The target is dTDP-4-dehydrorhamnose 3,5-epimerase: MNVIKTEIPDVLIFEPKVFSDERGFFFESFNQKVFEEAVGRKVKFVQDNHSKSSKGVLRGLHYQLEPYAQAKLVRCMVGEVFDVAVDIRKSSPTFGKWVGVNLSAENKHQLWIPEGFAHGFLVLSNTAEVLYKTNNYYNKENERNIIWNDNTIDIDWPELNINVILSTKDKCASHINKIDYF

The starting nanobody, numbered sequentially: QVQLVESGGSLVQPGGSLRLSCAASGRTIRRLTVGWFRQAPGKEREFVAAITAYYGTTNYADSAKGRFTLSRDNTKNTVYLQMNSLKPDDTAVYYCAAVRYASNPRNPSSYDYWGQGTQVTVSS

Structure prediction before any mutation:
């Protein structure tokens, strides 16, 4: 497992050690001991989420407020996505900054997104399946959204020759200046 | 679509200085992570330095720290590698590489676009 710090220090990229031969590959997609050593604290994942989406689908930006704040460990099982974390901790020196990573079945990379970040992804391949672990349960009352194309955050989403496909909630999300911050 | 052109490679004496340029086209340099790699004859391509998209965080190989400095000029769409205190061991072809976002900016496999290279030779 190789651990790569991003420009937002609390957001980490994991590169697994992959063992390959003529039959295919093997790797430990999750190892609790190795993971906790890398992030420097205990994290109990309690829920896995799995989605399948077509090209141009954008899901995000999503977070949950305390006491239901979620950290996420995100991977792409099928296809490829541009996966994004946005720092929404008001007192953070990186507040309003973002990190985007290509996650794919091919590269097997994972993005660690701590509590206090909003999360979203754009599907780049014809089909993508995204799985992520969370350390807290879904809570409808504390779920929040940020508009994907907020001009203050200014995420550099890859250009596709099609319009992004959004849920109603994601189309109508608030701008970062009008959200509940961490 | 992104094209990279290196320039500035030449013959210099030990202890000399040289500035390499990487001019980009097809995408604004601010939106690219740009890395410099070098390859000496019979050796694998090795990481020299990188500057990240947007925030401009710099990364240097141990062999480059204290001697080499990256800078970015958005108006000329160019990244510069200033090389000081050059040694014979710095002799190599220097390549500019770019990508929208590099998971590991030190790994050449992270980069989608490559220049043709510019020769740096350090000898008396």
């Amino acid at each position: 497992m190789n651990v790569i710090k991003t420009e937002i220090p609390d957001v980490l990229i994991f590169e697994p050690k992959v063992f390959s031969d003529e039959r295919g590959f093997f790797f430990e997609s999750f190892n609790q001991k190795v993971f906790e050593e890398a992030v420097g604290r205990k994290v109990k994942f309690v829920q896995d989420n799995h989605s399948k989406s077509s090209k141009g689908v954008l899901r995000g930006l999503h977070y949950q407020l305390e006491p239901y704040a979620q950290a996420k460990l995100v991977r792409c099982m099928v296809g490829e996505v541009f996966d994004v974390a946005v720092d929404i901790r008001k007192s953070s020196p990186t507040f309003g900054k973002w990190v985007g990573v290509n996650l794919s079945a091919e590269n097997k990379h994972q993005l660690w997104i701590p509590e206090g970040f909003a999360h979203g992804f754009l599907v780049l391949s014809n089909t993508a399946e995204v799985l992520y672990k969370t350390n807290n349960y879904y809570n409808k009352e504390n779920e929040r959204n940020i508009i994907w194309n907020d001009n203050t955050i200014d995420i550099d989403w890859p250009e596709l020759n099609i319009n992004v496909i959004l849920s109603t909630k994601d189309k109508c999300a608030s701008h970062i200046n009008k959200i509940d911050y961490f | 679509q992104v094209q990279l052109v290196e320039s500035g490679g030449s013959l210099v004496q030990p202890g000399g200085s040289l500035r390499l340029s990487c001019a980009a086209s097809g995408r604004t340099i601010r939106r690219l992570t740009v890395g410099w790699f070098r390859q000496a004859p019979g050796k694998e391509r090795e990481f020299v330095a990188a500057i990240t998209a947007y925030y401009g965080t710099t990364n240097y190989a141990d062999s480059a720290k204290g001697r080499f400095t990256l800078s970015r000029d958005n108006t000329k769409n160019t990244v510069y590698l200033q090389m000081n205190s050059l040694k014979p061991d710095d002799t190599a072809v220097y390549y500019c590489a770019a990508v929208r976002y590099a998971s590991n900016p030190r790994n050449p496999s992270s980069y989608d676009y490559w220049g043709q290279g510019t020769q740096v030779t350090v000898s008396s």

All structures and binding outcomes here are predictions, with no experiments behind them.

## Round 1

The model suggests that T28→S + T57→R leaves affinity lower than in the starting design, which remains the template. There, T28 in CDR1 has no stable contact and T57 in CDR2 only grazes target E7. The variant cannot be placed reliably, so the cause is unclear.

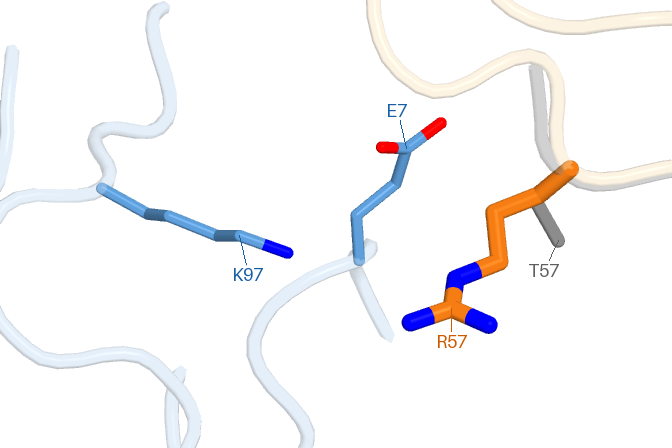
T57→R overlaid on the template near target E7 and K97, with the old side chain gray, the new orange and target residues blue. These views use one predicted model apiece and draw its polar contacts as dashes; a bond that most other predictions lack is treated as absent in the text.

## Round 2

It would seem that R27→H + N104→I leaves predicted affinity far lower. Template R27 salt-bridges to target D156, and N104 in CDR3 rests against target I4. No dependable pose emerges, but a mostly neutral histidine probably gives up that charge pairing.

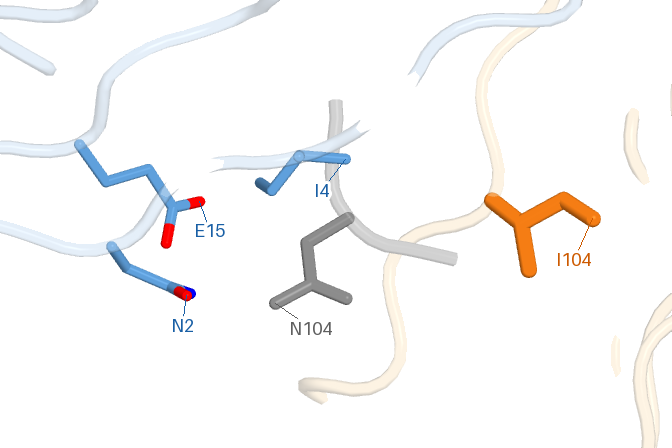
N104→I overlaid on the template near target N2, I4 and E15.

## Round 3

With Y101→F + N104→V, the modelled complex seems much more loosely bound. The original residues lie against target V101 and I4, respectively. Both substitutions remove polar groups, which may matter, although the variant's position is too uncertain to tell.

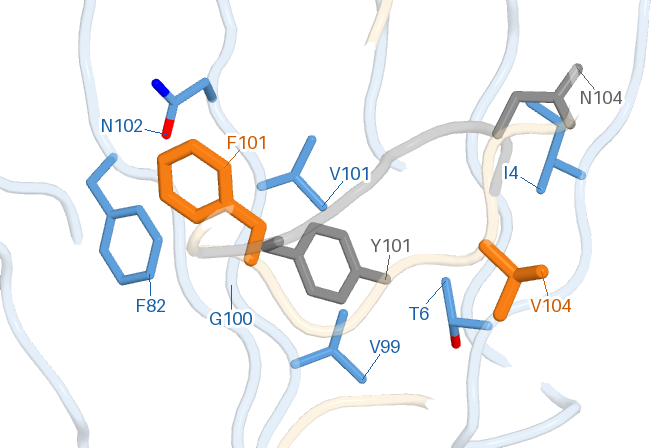
Y101→F + N104→V overlaid on the template near target I4 and V101.

## Round 4

Incorporating Y101→H + S103→D is expected to reduce affinity. Template Y101 touches target V101, while S103 sits against target I13 and hydrogen-bonds to H109. Putting a carboxylate beside a hydrophobic isoleucine could be costly, but the pose is unreliable and neither substitution is isolated.

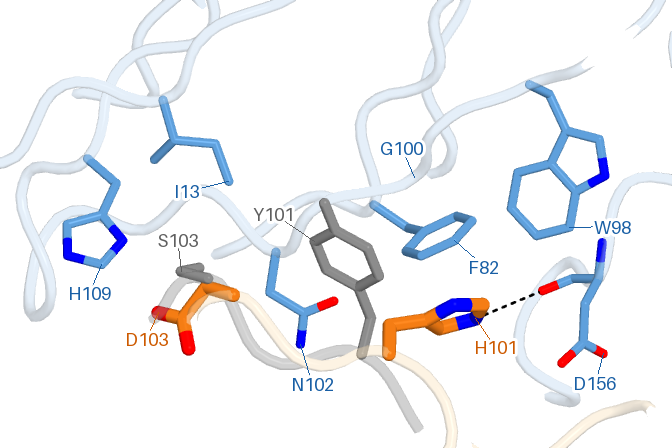
Y101→H + S103→D with target I13, F82 and H109.

## Round 5

Now, when it comes to T28→S + Y54→H + R106→Y, predicted binding gets better, and this becomes the template. Binder H54 does what the tyrosine did with a smaller polar ring, packing against target W98 and D156 and hydrogen-bonding to the latter. Binder positions 28 and 106 have no lasting contacts before or after, and R100 loses its salt bridge to target D156. The contacts don't explain the gain.

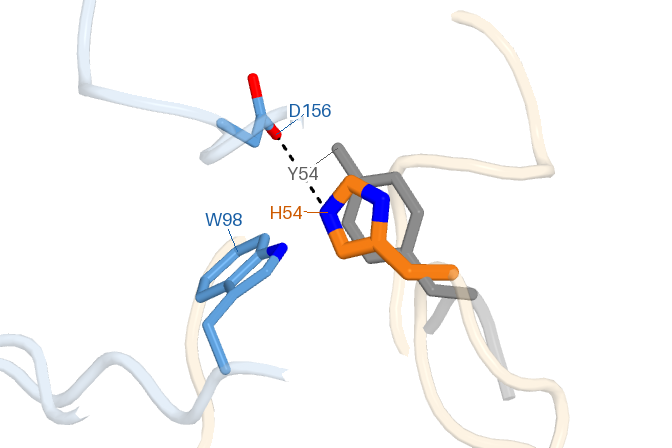
Y54→H with target W98 and D156.

## Round 6

Per the model, binding after T52→D + H54→R moves sharply downward from the template. Binder T52 hydrogen-bonds to target E7, so aspartate would probably set two negative charges together. Arginine may also fit target W98 less neatly than a ring does. With no credible pose, both explanations are inferences.

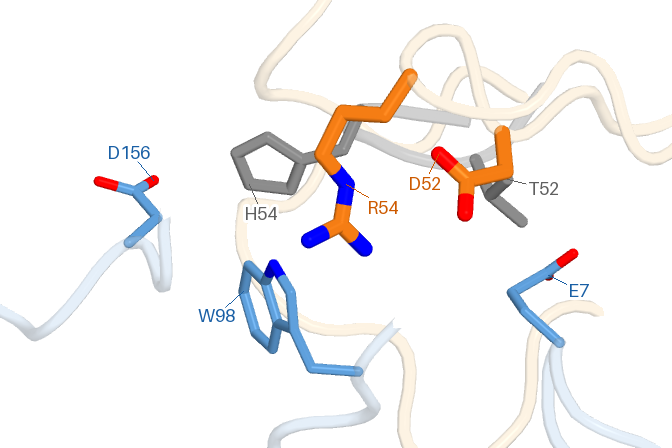
T52→D + H54→R with target E7, W98 and D156.

## Round 7

The model suggests that T52→N + T57→R raises affinity, so both carry forward. Binder N52 keeps the hydrogen bond to target E7 but stops packing against it. R57 retains the threonine's packing and backbone hydrogen bond there, dropping its other hydrogen bond. Elsewhere, binder R100 regains its salt bridge to target D156, S103 settles against target H109, and N104 hydrogen-bonds to target E15.

Arginine plausibly suits this acidic neighborhood, but it also appeared in round 1's losing pair, so context or the partner substitution seems to matter.

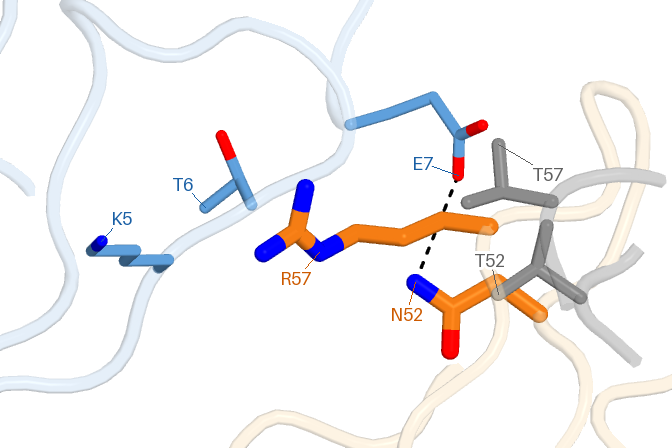
T52→N + T57→R with target K5, T6 and E7.

## Round 8

It would seem that Y55→I + G56→Y leaves computed affinity much lower. Binder Y55 nestles against target E7, K97 and W98, hydrogen-bonding to both the backbone and side chain of W98. Isoleucine's side chain cannot form those bonds, and replacing G56, which skims target E7, may crowd the loop. The variant finds no convincing pose.

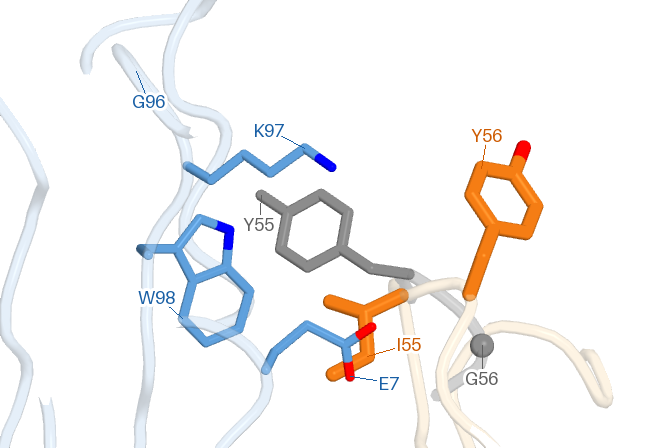
Y55→I + G56→Y overlaid on the template near target E7, K97 and W98.

## Round 9

With R100→H + Y101→F + N104→G, the predicted complex seems far looser, and its geometry is uncertain. In the template, R100 pairs with target D156 and touches P158. Binder Y101 meets target F82 and hydrogen-bonds to the D156 backbone, while N104 contacts target I4 and E15. Each substitution probably sacrifices a polar interaction.

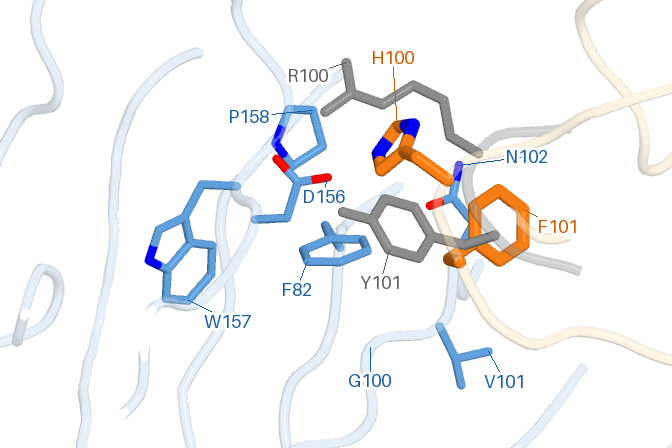
R100→H + Y101→F with target F82, D156 and P158.

## Round 10

Incorporating Y55→D + Y101→K is predicted to reduce affinity greatly. Charged side chains replace the rings lying against target W98 and F82, respectively. Losing that aromatic packing is a reasonable explanation, though there is no trustworthy pose to confirm it.

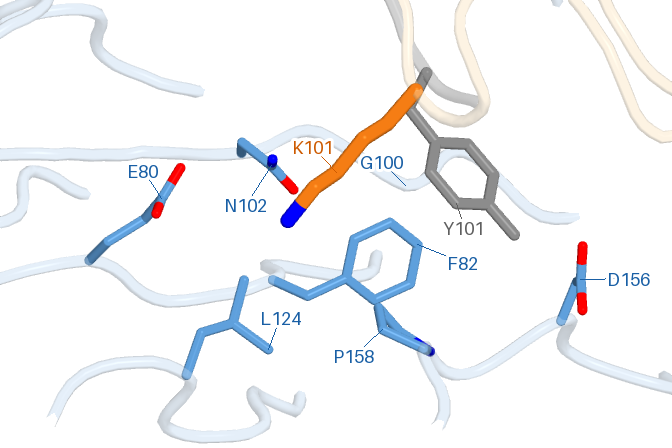
Y101→K overlaid on the template near target F82 and D156.

## Round 11

As for G56→D + Y101→F, modelled binding gets much worse, with no clear placement. Phenylalanine lacks the hydroxyl that can bond to the backbone of target D156, and aspartate brings negative charge near target E7. Either could be responsible.

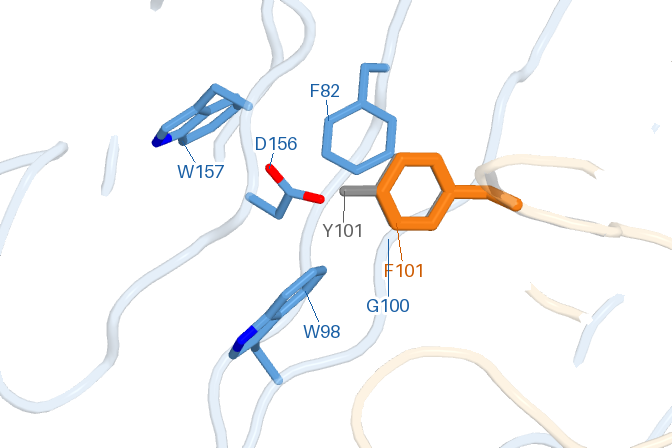
Y101→F overlaid on the template near target F82, W98 and D156.

## Round 12

Per the model, binding after Y101→H moves upward, giving a new template. Binder H101 leans on target N102 in place of the tyrosine's contacts with F82 and the D156 backbone. Its neighbor A102 gains a backbone-to-backbone hydrogen bond with target G100. Binder R57 also bonds to the backbone of target T6 and N104 packs against target E15, although S103 loses its hold on target I13 and H109.

The smaller ring may let CDR3 lie closer along the target strand. This also casts suspicion on S103→D in round 4, albeit on a different template.

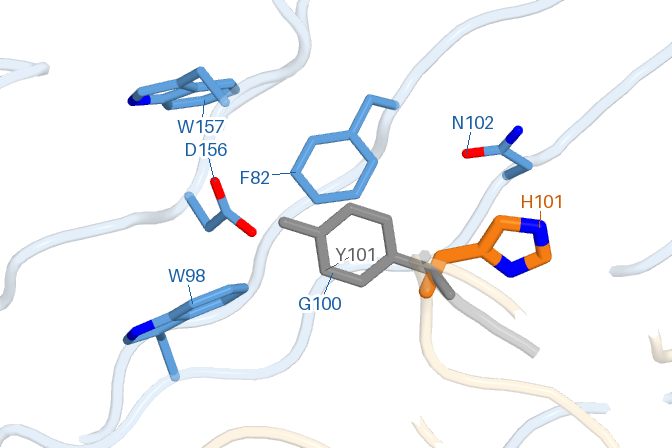
Y101→H with target F82, G100 and N102.

## Round 13

It would seem that N52→H + A53→Y leaves predicted affinity far lower. Binder H52 touches target E7 without the asparagine's hydrogen bond, and position 53 goes from brushing E7 to pressing on target W98. Binder H54 gains a hydrogen bond to W98 but stops packing against target D156, while Y55 loses its packing and side-chain hydrogen bond with W98. The added ring may be displacing a more useful one.

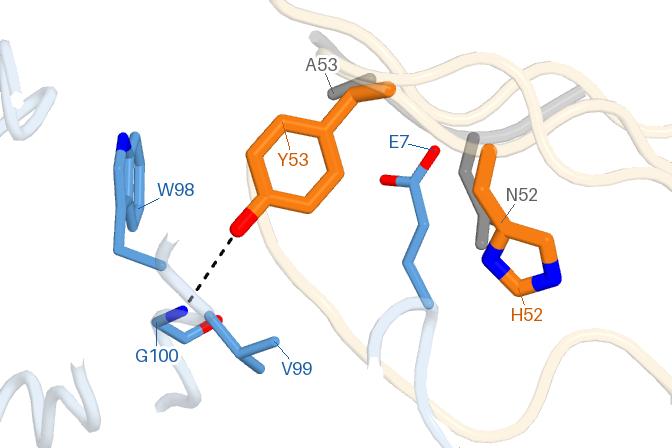
N52→H + A53→Y with target E7 and W98.

## Round 14

With R27→K, the modelled complex seems more loosely bound. Lysine keeps the charge but loses the salt bridge to target D156, suggesting that arginine's reach and forked tip matter. New hydrogen bonds from binder H54, R100 and S103 apparently don't compensate, and the contacts with target T6, G100 and N102 gained in round 12 disappear.

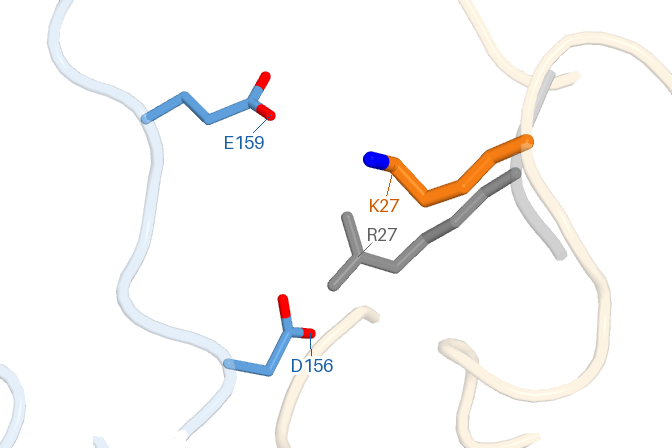
R27→K with target D156 and E159.

## Round 15

Incorporating S103→F is expected to cut affinity sharply. The serine only brushes target I4 and I13, whereas phenylalanine packs against both, plus V101 and H109. However, binder H101 shifts from target N102 to D156, A102 loses its backbone bond to target G100, and N104 loses its hydrogen bond to target E15. The extra bulk seems to lever CDR3 out of position.

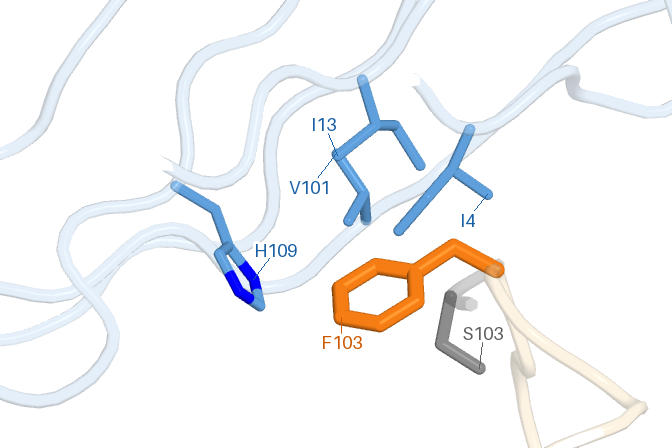
S103→F with target I4, I13, V101 and H109.

## Round 16

When it comes to A53→G + H54→R + A102→Y, predicted binding gets far worse. Template A53 grazes target E7, H54 rests on target W98 and D156, and A102 pairs with the backbone of target G100. Tyrosine might obstruct that close approach, and H54→R also featured in round 6's loss, but the pose is too doubtful to assign blame.

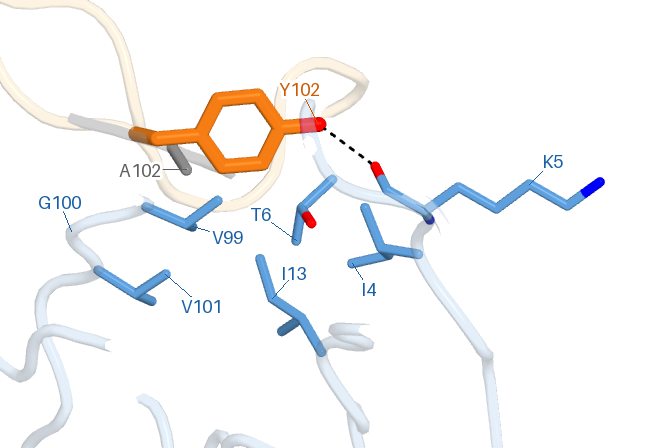
A102→Y with target V99, G100 and V101.

## Round 17

Per the model, binding after N52→T + H101→Y + Y106→K moves steeply downward. Binder position 52 still hydrogen-bonds to target E7, and 106 stays off the interface. Binder Y101 trades target N102 for I13, G100 and V101. Although S103 recovers its earlier contacts, binder Y55, R57 and A102 each lose a hydrogen bond, consistent with the larger ring unseating the loops.

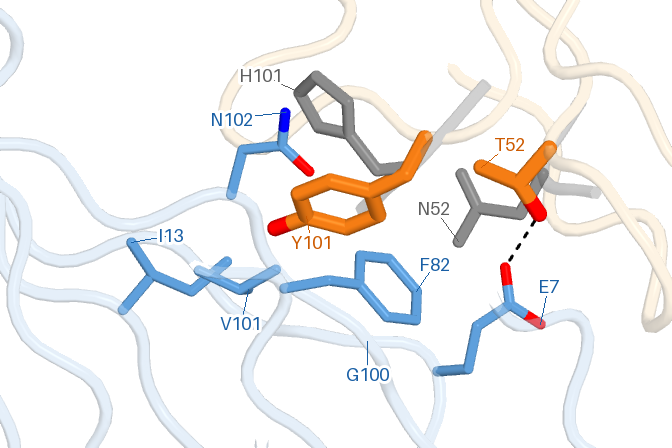
N52→T + H101→Y with target E7, I13, G100 and N102.

## Round 18

The model suggests that G56→R leaves affinity far lower, with no settled pose. The glycine hardly meets target E7, yet even a complementary charge fails here. Since every variant replacing it fares much worse, CDR2 probably needs glycine's small size or backbone freedom.

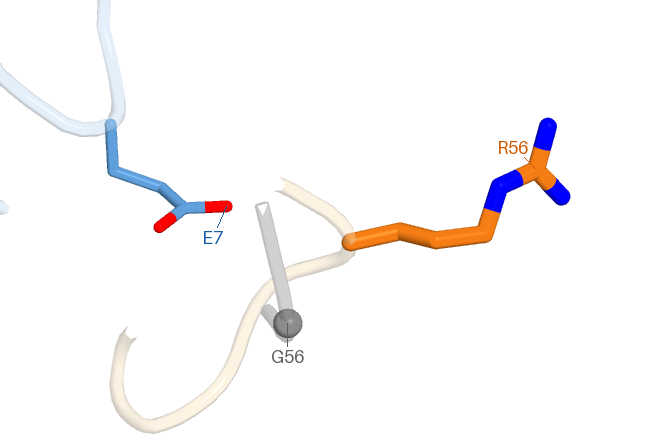
G56→R overlaid on the template near target E7.

The best design overall comes from round 12. It carries T28→S + T52→N + Y54→H + T57→R + Y101→H + R106→Y and is predicted to bind far better than the start, with a confidently modelled interface.

Its sequence: QVQLVESGGSLVQPGGSLRLSCAASGRSIRRLTVGWFRQAPGKEREFVAAINAHYGRTNYADSAKGRFTLSRDNTKNTVYLQMNSLKPDDTAVYYCAAVRHASNPYNPSSYDYWGQGTQVTVSS

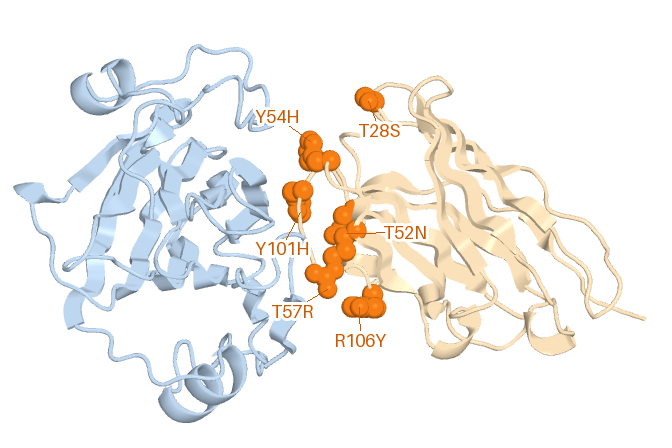
The final complex, with the target pale blue, the binder pale orange and substituted side chains as orange spheres.

For this target, the predictions favor arginines facing its acidic loop: binder R27 and R31 pair with target D156, and R100 ends up with target E159. In CDR2, they favor a neutral hydrogen-bonding residue at 52 together with arginine at 57 around target E7, polar rings at 54 and 55 against target W98, and glycine at 56. In CDR3, they favor histidine at 101, small residues at 102 and 103 that appear to permit backbone pairing with target G100, and asparagine at 104 against target I4 and E15.

They argue against acidic residues near target E7, lysine at binder 27, and added bulk at binder 53, 56, 102 or 103. Of those warnings, only the ones for R27→K, G56→R and S103→F rest on single substitutions. Extra packing tends to lower predicted affinity here when it disrupts existing hydrogen bonds.